# Designing a minibinder against a bacterial KilA-N domain-containing protein

Target: MVYADEADLLNVALFGLTAKEWRQNNPDKSGNLRDYATLEQLVVLSNMESINALLIKQGLPQSDRLVQLNRVAITQMKSLVENKNIKQLK

Starting minibinder: ESLAEKIARITRKTKEIRRFIKAGDDKKVDRAIARLFSGLSKREAAFSLSIAYNLFQAAGDLEGFSKVFSFARKYLRENGLLLEEELDDQ

The two are predicted to dock like this:
């Protein structure tokens, strides 16, 4: 699968949807997909943007970058959610 | 401020916060974290957090990162910048 822009590559890697797919599923919501992202998702997205820029510079094609970005998304989301809750017990 | 200068500033402030955490100086930690996030939008806070996450992760100190993340979430909540579902995050 080839995505028209890098924003949708990142959207699919993190959220599993393109912007168009999100709109189709949420026709009545104002704004865009990223306006409904949690703080954890936005942190991970910021890192994925930086990582994707590096992967592009390294010459990886979009399909390989999607796989690696999805792995980053899963790993970092898990880390942020687990770390937020368990280590801050009183 | 250029992007490079912004990244350098956030990195420097994050290293300072980590030093205060290691020293156990809770008042300086709270003040420095508050300064780091003062006036930021949700997206800007997420960007700053992504830089902090990478720094704390490289230092093997994601417990320290959890303190920074918790404050950022508190800041966003107090400023009405969290989603409704984020307010009851368990």
């Amino acid at each position: 699968m080839v995505y028209a822009d890098e924003a949708d590559l990142l959207n699919v890697a993190l959220f599993g949807l393109t912007a168009k797919e999100w709109r189709q599923n949420n026709p009545d919501k104002s704004g865009n997909l990223r306006d409904y992202a949690t703080l954890e998702q936005l942190v991970v997205l910021s890192n994925m943007e930086s990582i994707n820029a590096l992967l592009i510079k390294q010459g990886l094609p979009q399909s390989d970058r999607l796989v690696q970005l999805n792995r980053v998304a899963i790993t970092q989301m898990k880390s942020l959610v687990e770390n937020k809750n368990i280590k801050q017990l009183k | 401020e250029s992007l490079a200068e912004k990244i350098a500033r956030i990195t420097r402030k994050t290293k300072e916060i980590r030093r205060f955490i290691k020293a156990g100086d809770d008042k300086k930690v709270d003040r420095a974290i508050a300064r780091l996030f003062s006036g930021l939008s949700k997206r800007e806070a997420a960007f700053s957090l992504s830089i902090a996450y990478n720094l704390f992760q490289a230092a093997g100190d994601l417990e320290g990162f959890s303190k920074v993340f918790s404050f950022a979430r508190k800041y966003l909540r107090e400023n009405g910048l969290l989603l409704e579902e984020e307010l009851d995050d368990q």

All structures and binding effects described here come from computation, not from experiment.

## Alanine in place of Ser50, phenylalanine in place of Lys67

The binder's Ser50, in helix 3, grazes target Val43, Ser46 and Asn47, while its Lys67, in helix 4, has no steady partner. Predicted affinity is essentially unchanged, so the starting design remains the template. Ala50 grazes the same residues and Phe67 finds no lasting contact, which probably explains the tie.

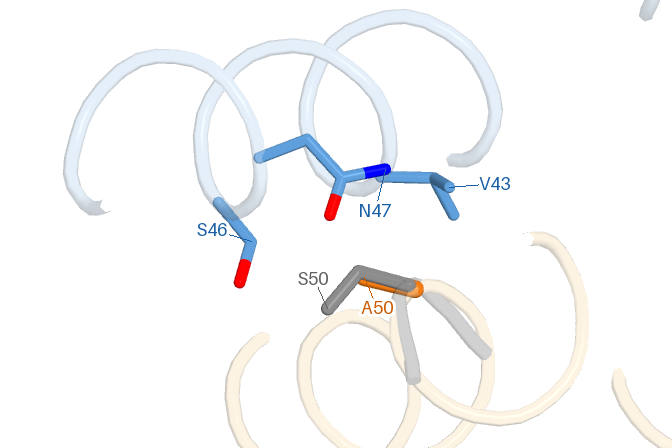
Alanine (orange) in place of binder Ser50 (gray), beside target Val43, Ser46 and Asn47 (blue). Dashes in these pictures mark polar contacts in a single prediction; the description keeps to bonds found in a majority of the models.

## Glutamate in place of Lys42, tryptophan in place of Asp89

Lys42, in helix 3, hydrogen-bonds to the backbone of target Ala37 and rests against Leu39 and Leu42. Asp89, in the binder's terminal loop, forms a salt bridge with target Lys84. This variant is expected to be a much weaker binder. The pose shifts, and Trp89 meets target Phe15, Ala37 and Gln41. Glu42 keeps only target Leu42, plausibly because a carboxylate cannot donate lysine's hydrogen bond.

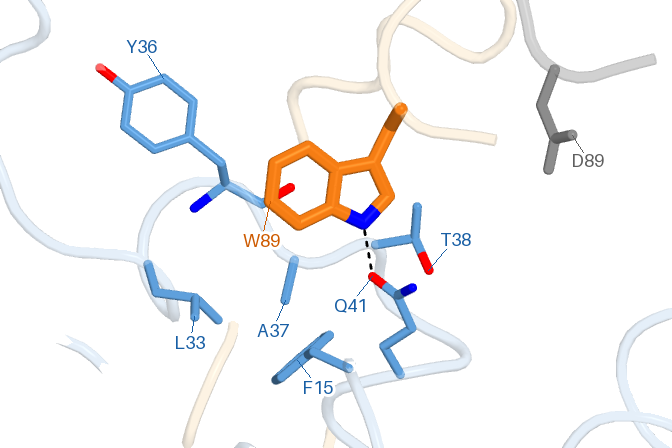
Tryptophan in place of Asp89 near target Phe15, Ala37 and Gln41, with the old binder laid onto the new pose.

## Phenylalanine in place of Ala46, histidine in place of Asp89

Ala46, in helix 3, fits against target Leu42 and Val43, and Asp89 pairs with target Lys84. The variant is far inferior by the score. No reliable pose emerges. A ring may be too bulky where a methyl group sat, though the lost aspartate could also matter.

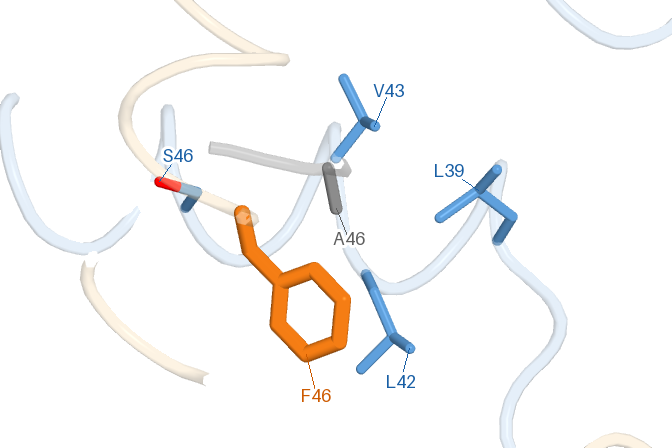
Phenylalanine in place of Ala46, with target Leu39, Leu42, Val43 and Ser46.

## Lysine in place of Ser66, valine in place of Leu76

In helix 4, Ser66 hydrogen-bonds to target Asn83 and Leu76 leans on target Leu39. Predicted affinity falls sharply. In a shifted pose, Lys66 only brushes target Ser79, and Val76 hardly reaches Leu39. Lysine may need too much room, while valine may offer too little hydrophobic reach.

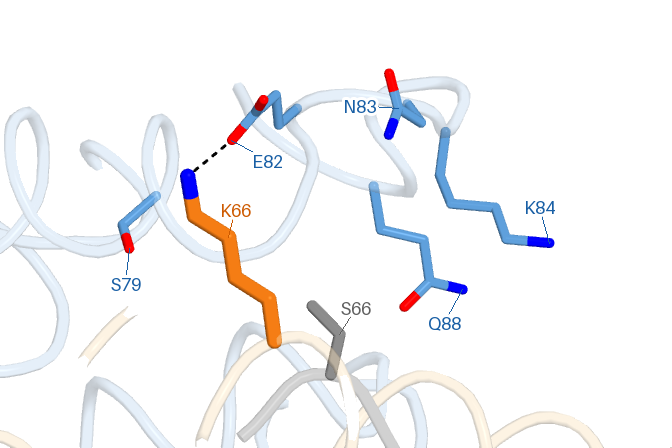
Lysine in place of Ser66, with target Ser79, Asn83 and Lys84.

## Serine in place of Glu63, glutamate in place of Arg73

Both sit in helix 4, where Glu63 skims target Asn83 and Arg73 lies near the like-charged target Lys84. The result is expected to bind much more weakly. Ser63 still skims Asn83. Glu73 gains a salt bridge to Lys84 but approaches target Glu40, and binder Lys42 loses its backbone hydrogen bond. The reversal seems to trade one repulsion for another.

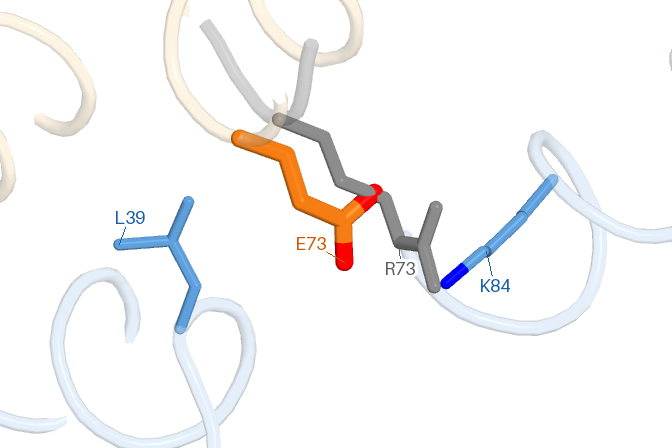
Glutamate in place of Arg73, with target Leu39 and Lys84.

## Leucine in place of Tyr53, isoleucine in place of Leu83

Tyr53, in helix 3, covers target Gln76 and Leu80 and hydrogen-bonds to Ser79. The loop residue Leu83 touches target Tyr36. Predicted affinity falls. The binder moves, with Ile83 against target Asp35 and Tyr36, and Leu53 against target Val43. Leucine probably lacks the reach to serve tyrosine's patch.

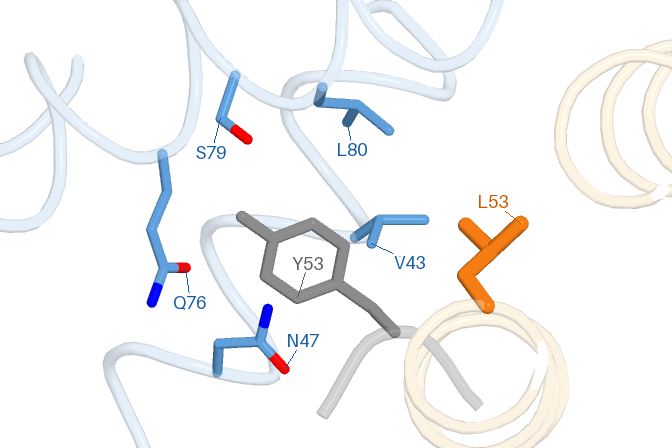
Leucine in place of Tyr53, with target Val43, Gln76, Ser79 and Leu80.

## Leucine in place of Phe69, arginine in place of Glu86

Phe69, in helix 4, contacts target Leu39, Glu40 and Lys84. The loop's Glu86 rests on target Thr38 and hydrogen-bonds to the Leu39 backbone, close to the like-charged Glu40. By the score this is about a tie, and the template stays. The pose shifts, Leu69 keeps Leu39 and Glu40, and Arg86 disengages. A new salt bridge from binder Arg73 to Glu40 may offset the losses.

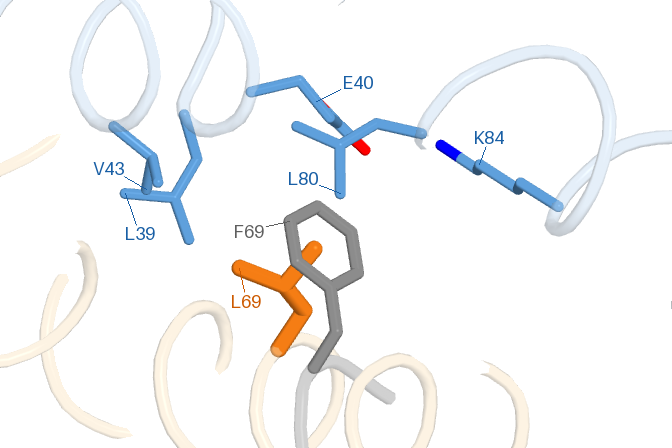
Leucine in place of Phe69, with target Leu39, Glu40 and Lys84.

## Histidine in place of Lys42, threonine in place of Tyr53

Lys42 holds target Ala37, Leu39 and Leu42, while Tyr53, further along helix 3, holds target Gln76, Ser79 and Leu80. A much weaker binder is expected. The model cannot place it with confidence, perhaps because both anchors of this helix are shortened at once.

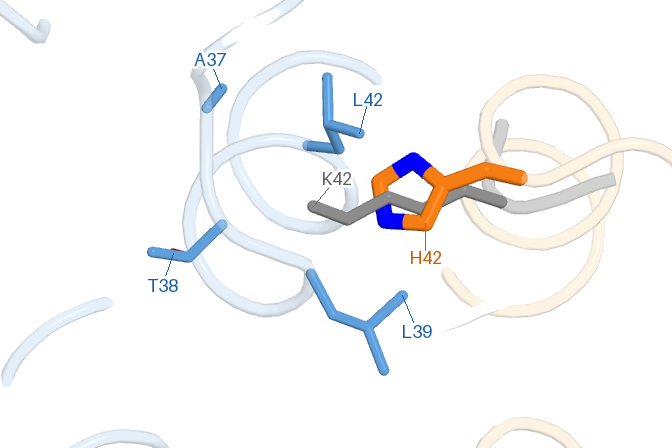
Histidine in place of Lys42, with target Ala37, Leu39 and Leu42.

## Methionine in place of Leu49, proline in place of Ser66

Leu49, in helix 3, nestles against target Leu39 and Val43, and Ser66 bonds to target Asn83. Predicted affinity drops steeply. No dependable pose is found. Proline lacks the backbone hydrogen that a helix needs and may distort helix 4, but methionine's share cannot be separated.

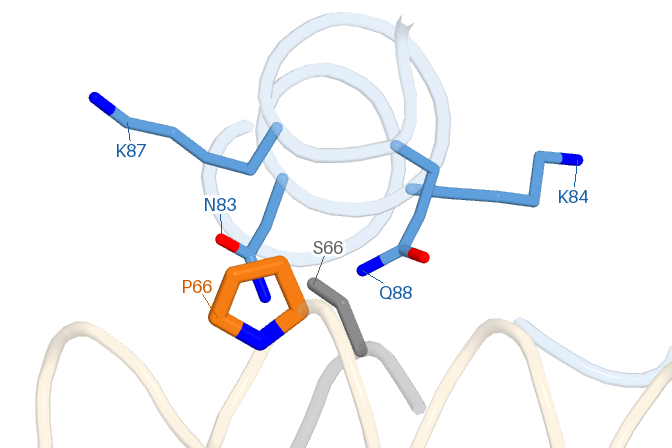
Proline in place of Ser66, laid onto the earlier pose near target Asn83 and Lys84.

## Tyrosine in place of Leu49, asparagine in place of Leu76

Both binder leucines press on target Leu39, and Leu49 also meets Val43. This pair is greatly inferior by the score. The binding mode is uncertain, but a bulky phenol and a polar amide are likely poor partners for this hydrophobic patch.

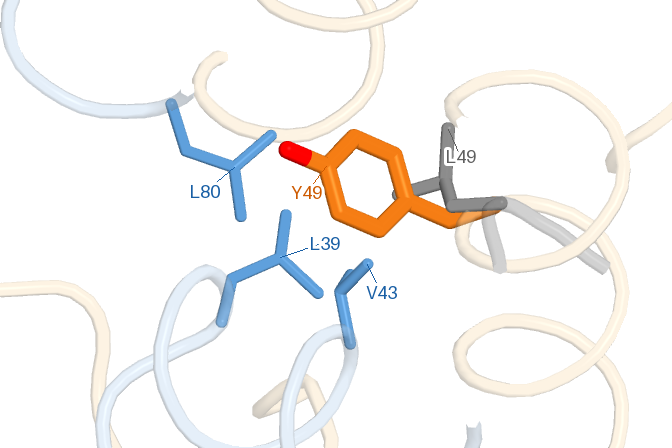
Tyrosine in place of Leu49, laid onto the earlier pose near target Leu39, Val43 and Leu80.

## Glutamine in place of Arg73, proline in place of Asp89

Arg73 and Asp89 both lie near target Lys84, the former sharing its charge and the latter forming a salt bridge. The variant is expected to be a weaker binder. Gln73 only brushes target Leu39 and Glu40, and Pro89 has no steady partner. Relieving the repulsion apparently does not repay what is lost.

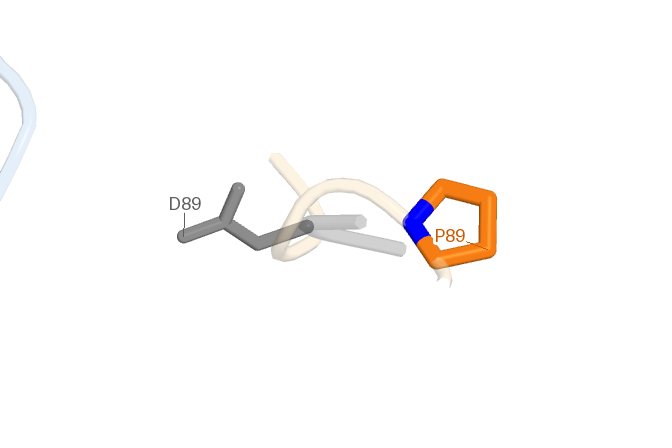
Proline in place of Asp89, with the old binder laid onto the new pose and no target residue near enough to draw.

## Tyrosine in place of Phe47, serine in place of Glu86

Phe47, in helix 3, scarcely touches target Ser46, while Glu86 engages target Thr38 and the Leu39 backbone. Predicted affinity falls a long way. There is no trustworthy pose, and the old contacts do not explain so large a drop, since an earlier variant gave up Glu86 and tied.

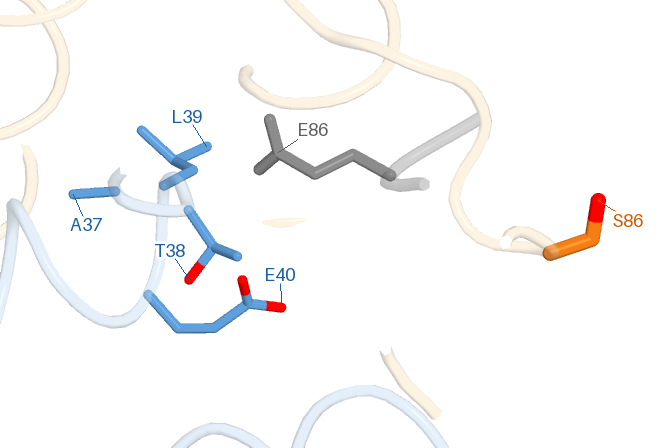
Serine in place of Glu86, laid onto the earlier pose near target Thr38, Leu39 and Glu40.

## Tyrosine in place of Phe69, alanine in place of Glu86

Phe69 lies against target Leu39, Glu40 and Lys84, and Glu86 against target Thr38 and Leu39. The score marks this variant as far inferior. Tyr69 adds a hydrogen bond to Glu40, but Ala86 disengages and binder Leu83 leaves target Tyr36. The loop may be loosening, with the new bond unable to compensate.

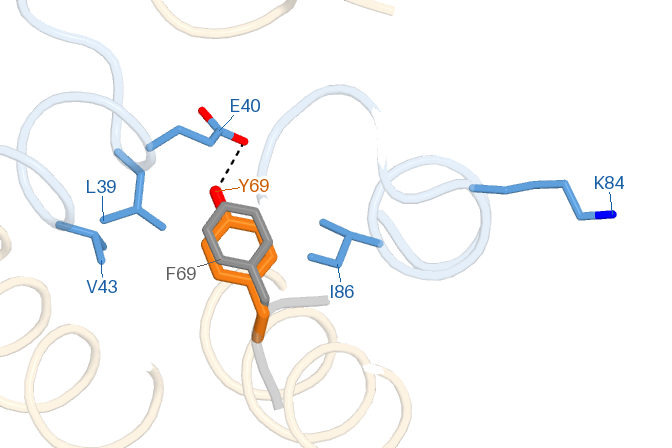
Tyrosine in place of Phe69, with target Leu39, Glu40 and Lys84.

## Isoleucine in place of Leu76, alanine in place of Asp89

Leu76 contacts target Leu39, and Asp89 pairs with target Lys84. Binding is predicted to be much weaker. Ile76 still meets Leu39, while Ala89 touches nothing steadily. The missing salt bridge may contribute, as may isoleucine's beta branching, which suits a helix less well.

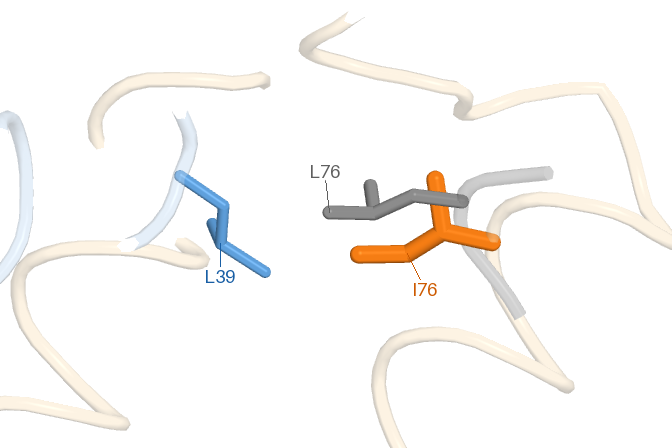
Isoleucine in place of Leu76, beside target Leu39.

## Alanine in place of Arg43, glycine in place of Ser66

Arg43, in helix 3, just reaches target Glu49, and Ser66 hydrogen-bonds to target Asn83. Predicted affinity rises, and this variant becomes the template. Ala43 grazes target Leu42, and Gly66 grazes target Asn83, Asn85 and Ile86. Binder Glu63 and Lys67 now engage Asn85, although Tyr53 loses its bond to target Ser79. Glycine may let helix 4 settle closer, but neither mutation is tested alone.

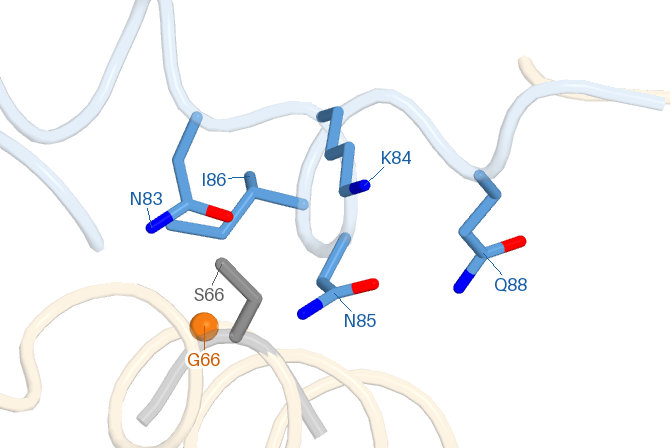
Glycine in place of Ser66, with target Asn83, Asn85 and Ile86.

## Tyrosine in place of Glu63, glutamine in place of Glu86

In the new template, Glu63 hydrogen-bonds through its backbone to target Asn85, and Glu86 still holds target Thr38 and Leu39. This variant is expected to be a far weaker binder. Neither new residue keeps a steady contact, the pose shifts, and binder Lys42 loses target Ala37 and Leu39. Together the mutations seem to unseat the interface.

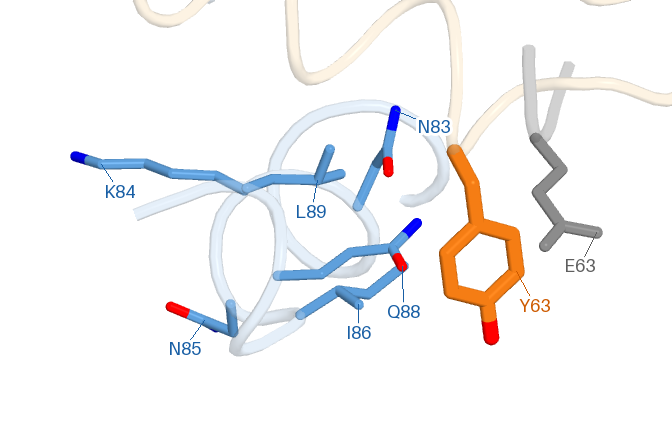
Tyrosine in place of Glu63, with target Asn83, Asn85 and Leu89.

## Alanine in place of Ser50, phenylalanine in place of Lys67, alongside Ala43 and Gly66

Ser50 now rests on target Ser46, and Lys67 on target Asn85. The variant is superior by the score and becomes the template. Ala50 makes only light contacts, whereas Phe67 lies against target Asn85 and Leu89. The same pair made no difference earlier, so the gain depends on the background, probably because the ring now has a hydrophobic partner within reach.

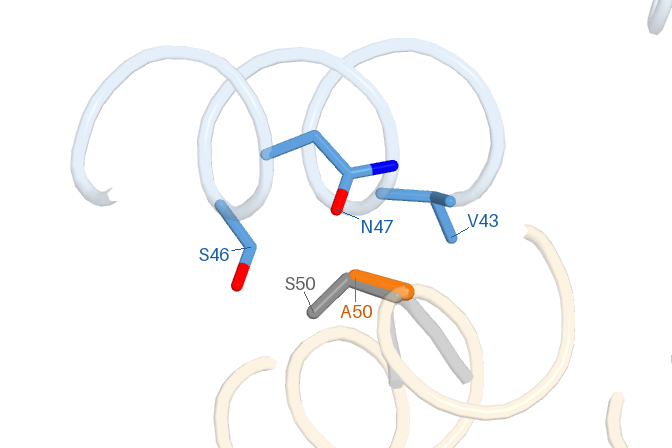
Alanine in place of Ser50, with target Val43, Ser46 and Asn47.

## Glycine in place of Ala50, phenylalanine in place of Leu83

Ala50 skims target Val43, Ser46 and Asn47, while Leu83 sits against target Tyr36 and Ala37. Predicted affinity declines. Gly50 gains a backbone hydrogen bond to Asn47, but Phe83 keeps only Tyr36, and binder Arg73 loses its bond to the target Ile86 backbone. Glycine may soften helix 3, or the ring may fit less snugly.

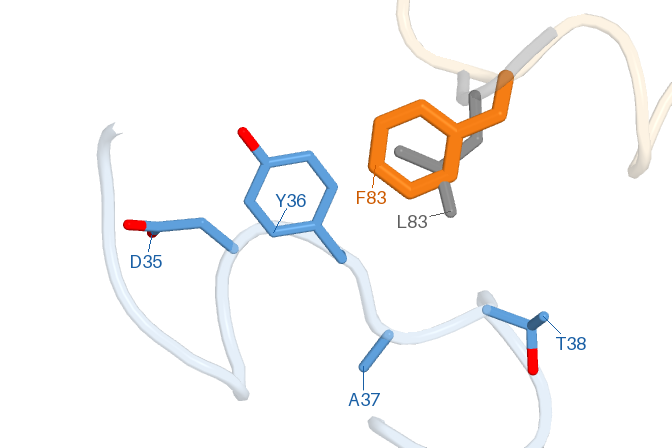
Phenylalanine in place of Leu83, with target Tyr36 and Ala37.

## Glutamine in place of Phe67, isoleucine in place of Leu76

Phe67 covers target Asn85 and Leu89, and Leu76 contacts target Leu39. A much weaker binder is expected. The pose shifts, Gln67 moves to target Lys87, and Ile76 hardly meets Leu39. Weakened hydrophobic packing at both sites is a likely cause.

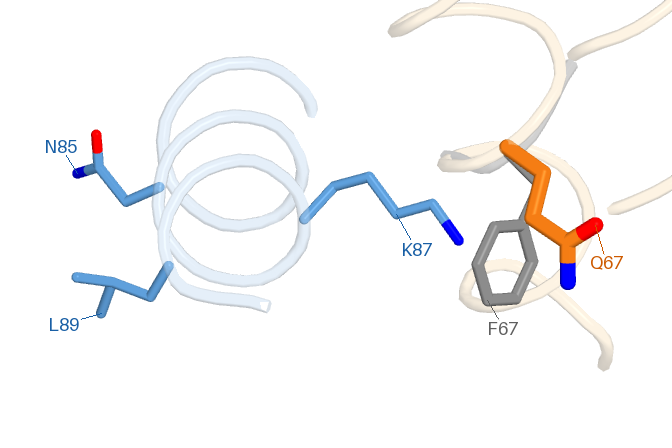
Glutamine in place of Phe67, with target Asn85, Lys87 and Leu89.

## What the target wants from a binder

The best design carries Ala43, Ala50, Gly66 and Phe67. It is far superior to the start by the score, and its interface is modelled with confidence.

Final sequence: ESLAEKIARITRKTKEIRRFIKAGDDKKVDRAIARLFSGLSKAEAAFSLAIAYNLFQAAGDLEGFGFVFSFARKYLRENGLLLEEELDDQ

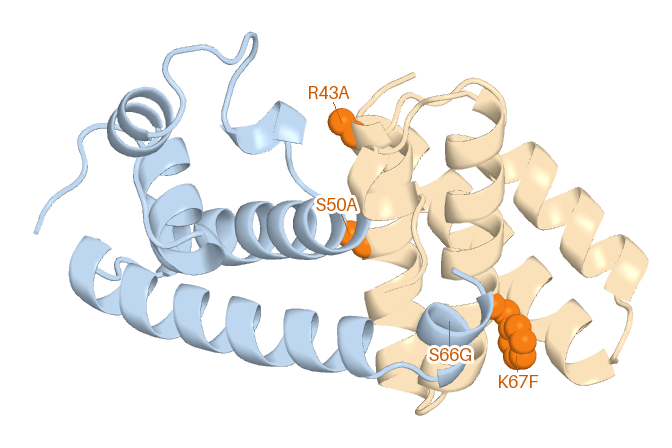
The final complex, with the target pale blue, the binder pale orange and the changed side chains as orange spheres.

The predictions favor a hydrophobic center around target Leu39, Leu42 and Val43, served by a small Ala46, leucines at binder positions 49 and 76, and a nonpolar residue such as Phe69. Along helix 3, they favor the long donor Lys42 for the target Ala37 backbone, the aromatic Tyr53 for target Gln76, Ser79 and Leu80, and the amide of Asn54 for target Asn47.

In helix 4, the favored combination is a minimal residue at 66 and a ring at 67 against target Asn85 and Leu89. Binder Leu62, Glu63, Ser70 and Arg73 hydrogen-bond along target Asn83 to Ile86, Arg73 also pairs with target Glu40, and Phe65 covers target Leu80. In the loop, Leu83 and Glu86 hold target Tyr36 to Leu39.

The predictions disfavor bulk at binder position 46, lysine or proline at 66, shorter residues at 42 and 53, and beta-branched or polar residues at 76. Every variant lacking Asp89 also fares worse, although its salt bridge is absent from the final model. Because all mutations come in pairs, these preferences for individual positions remain inferences.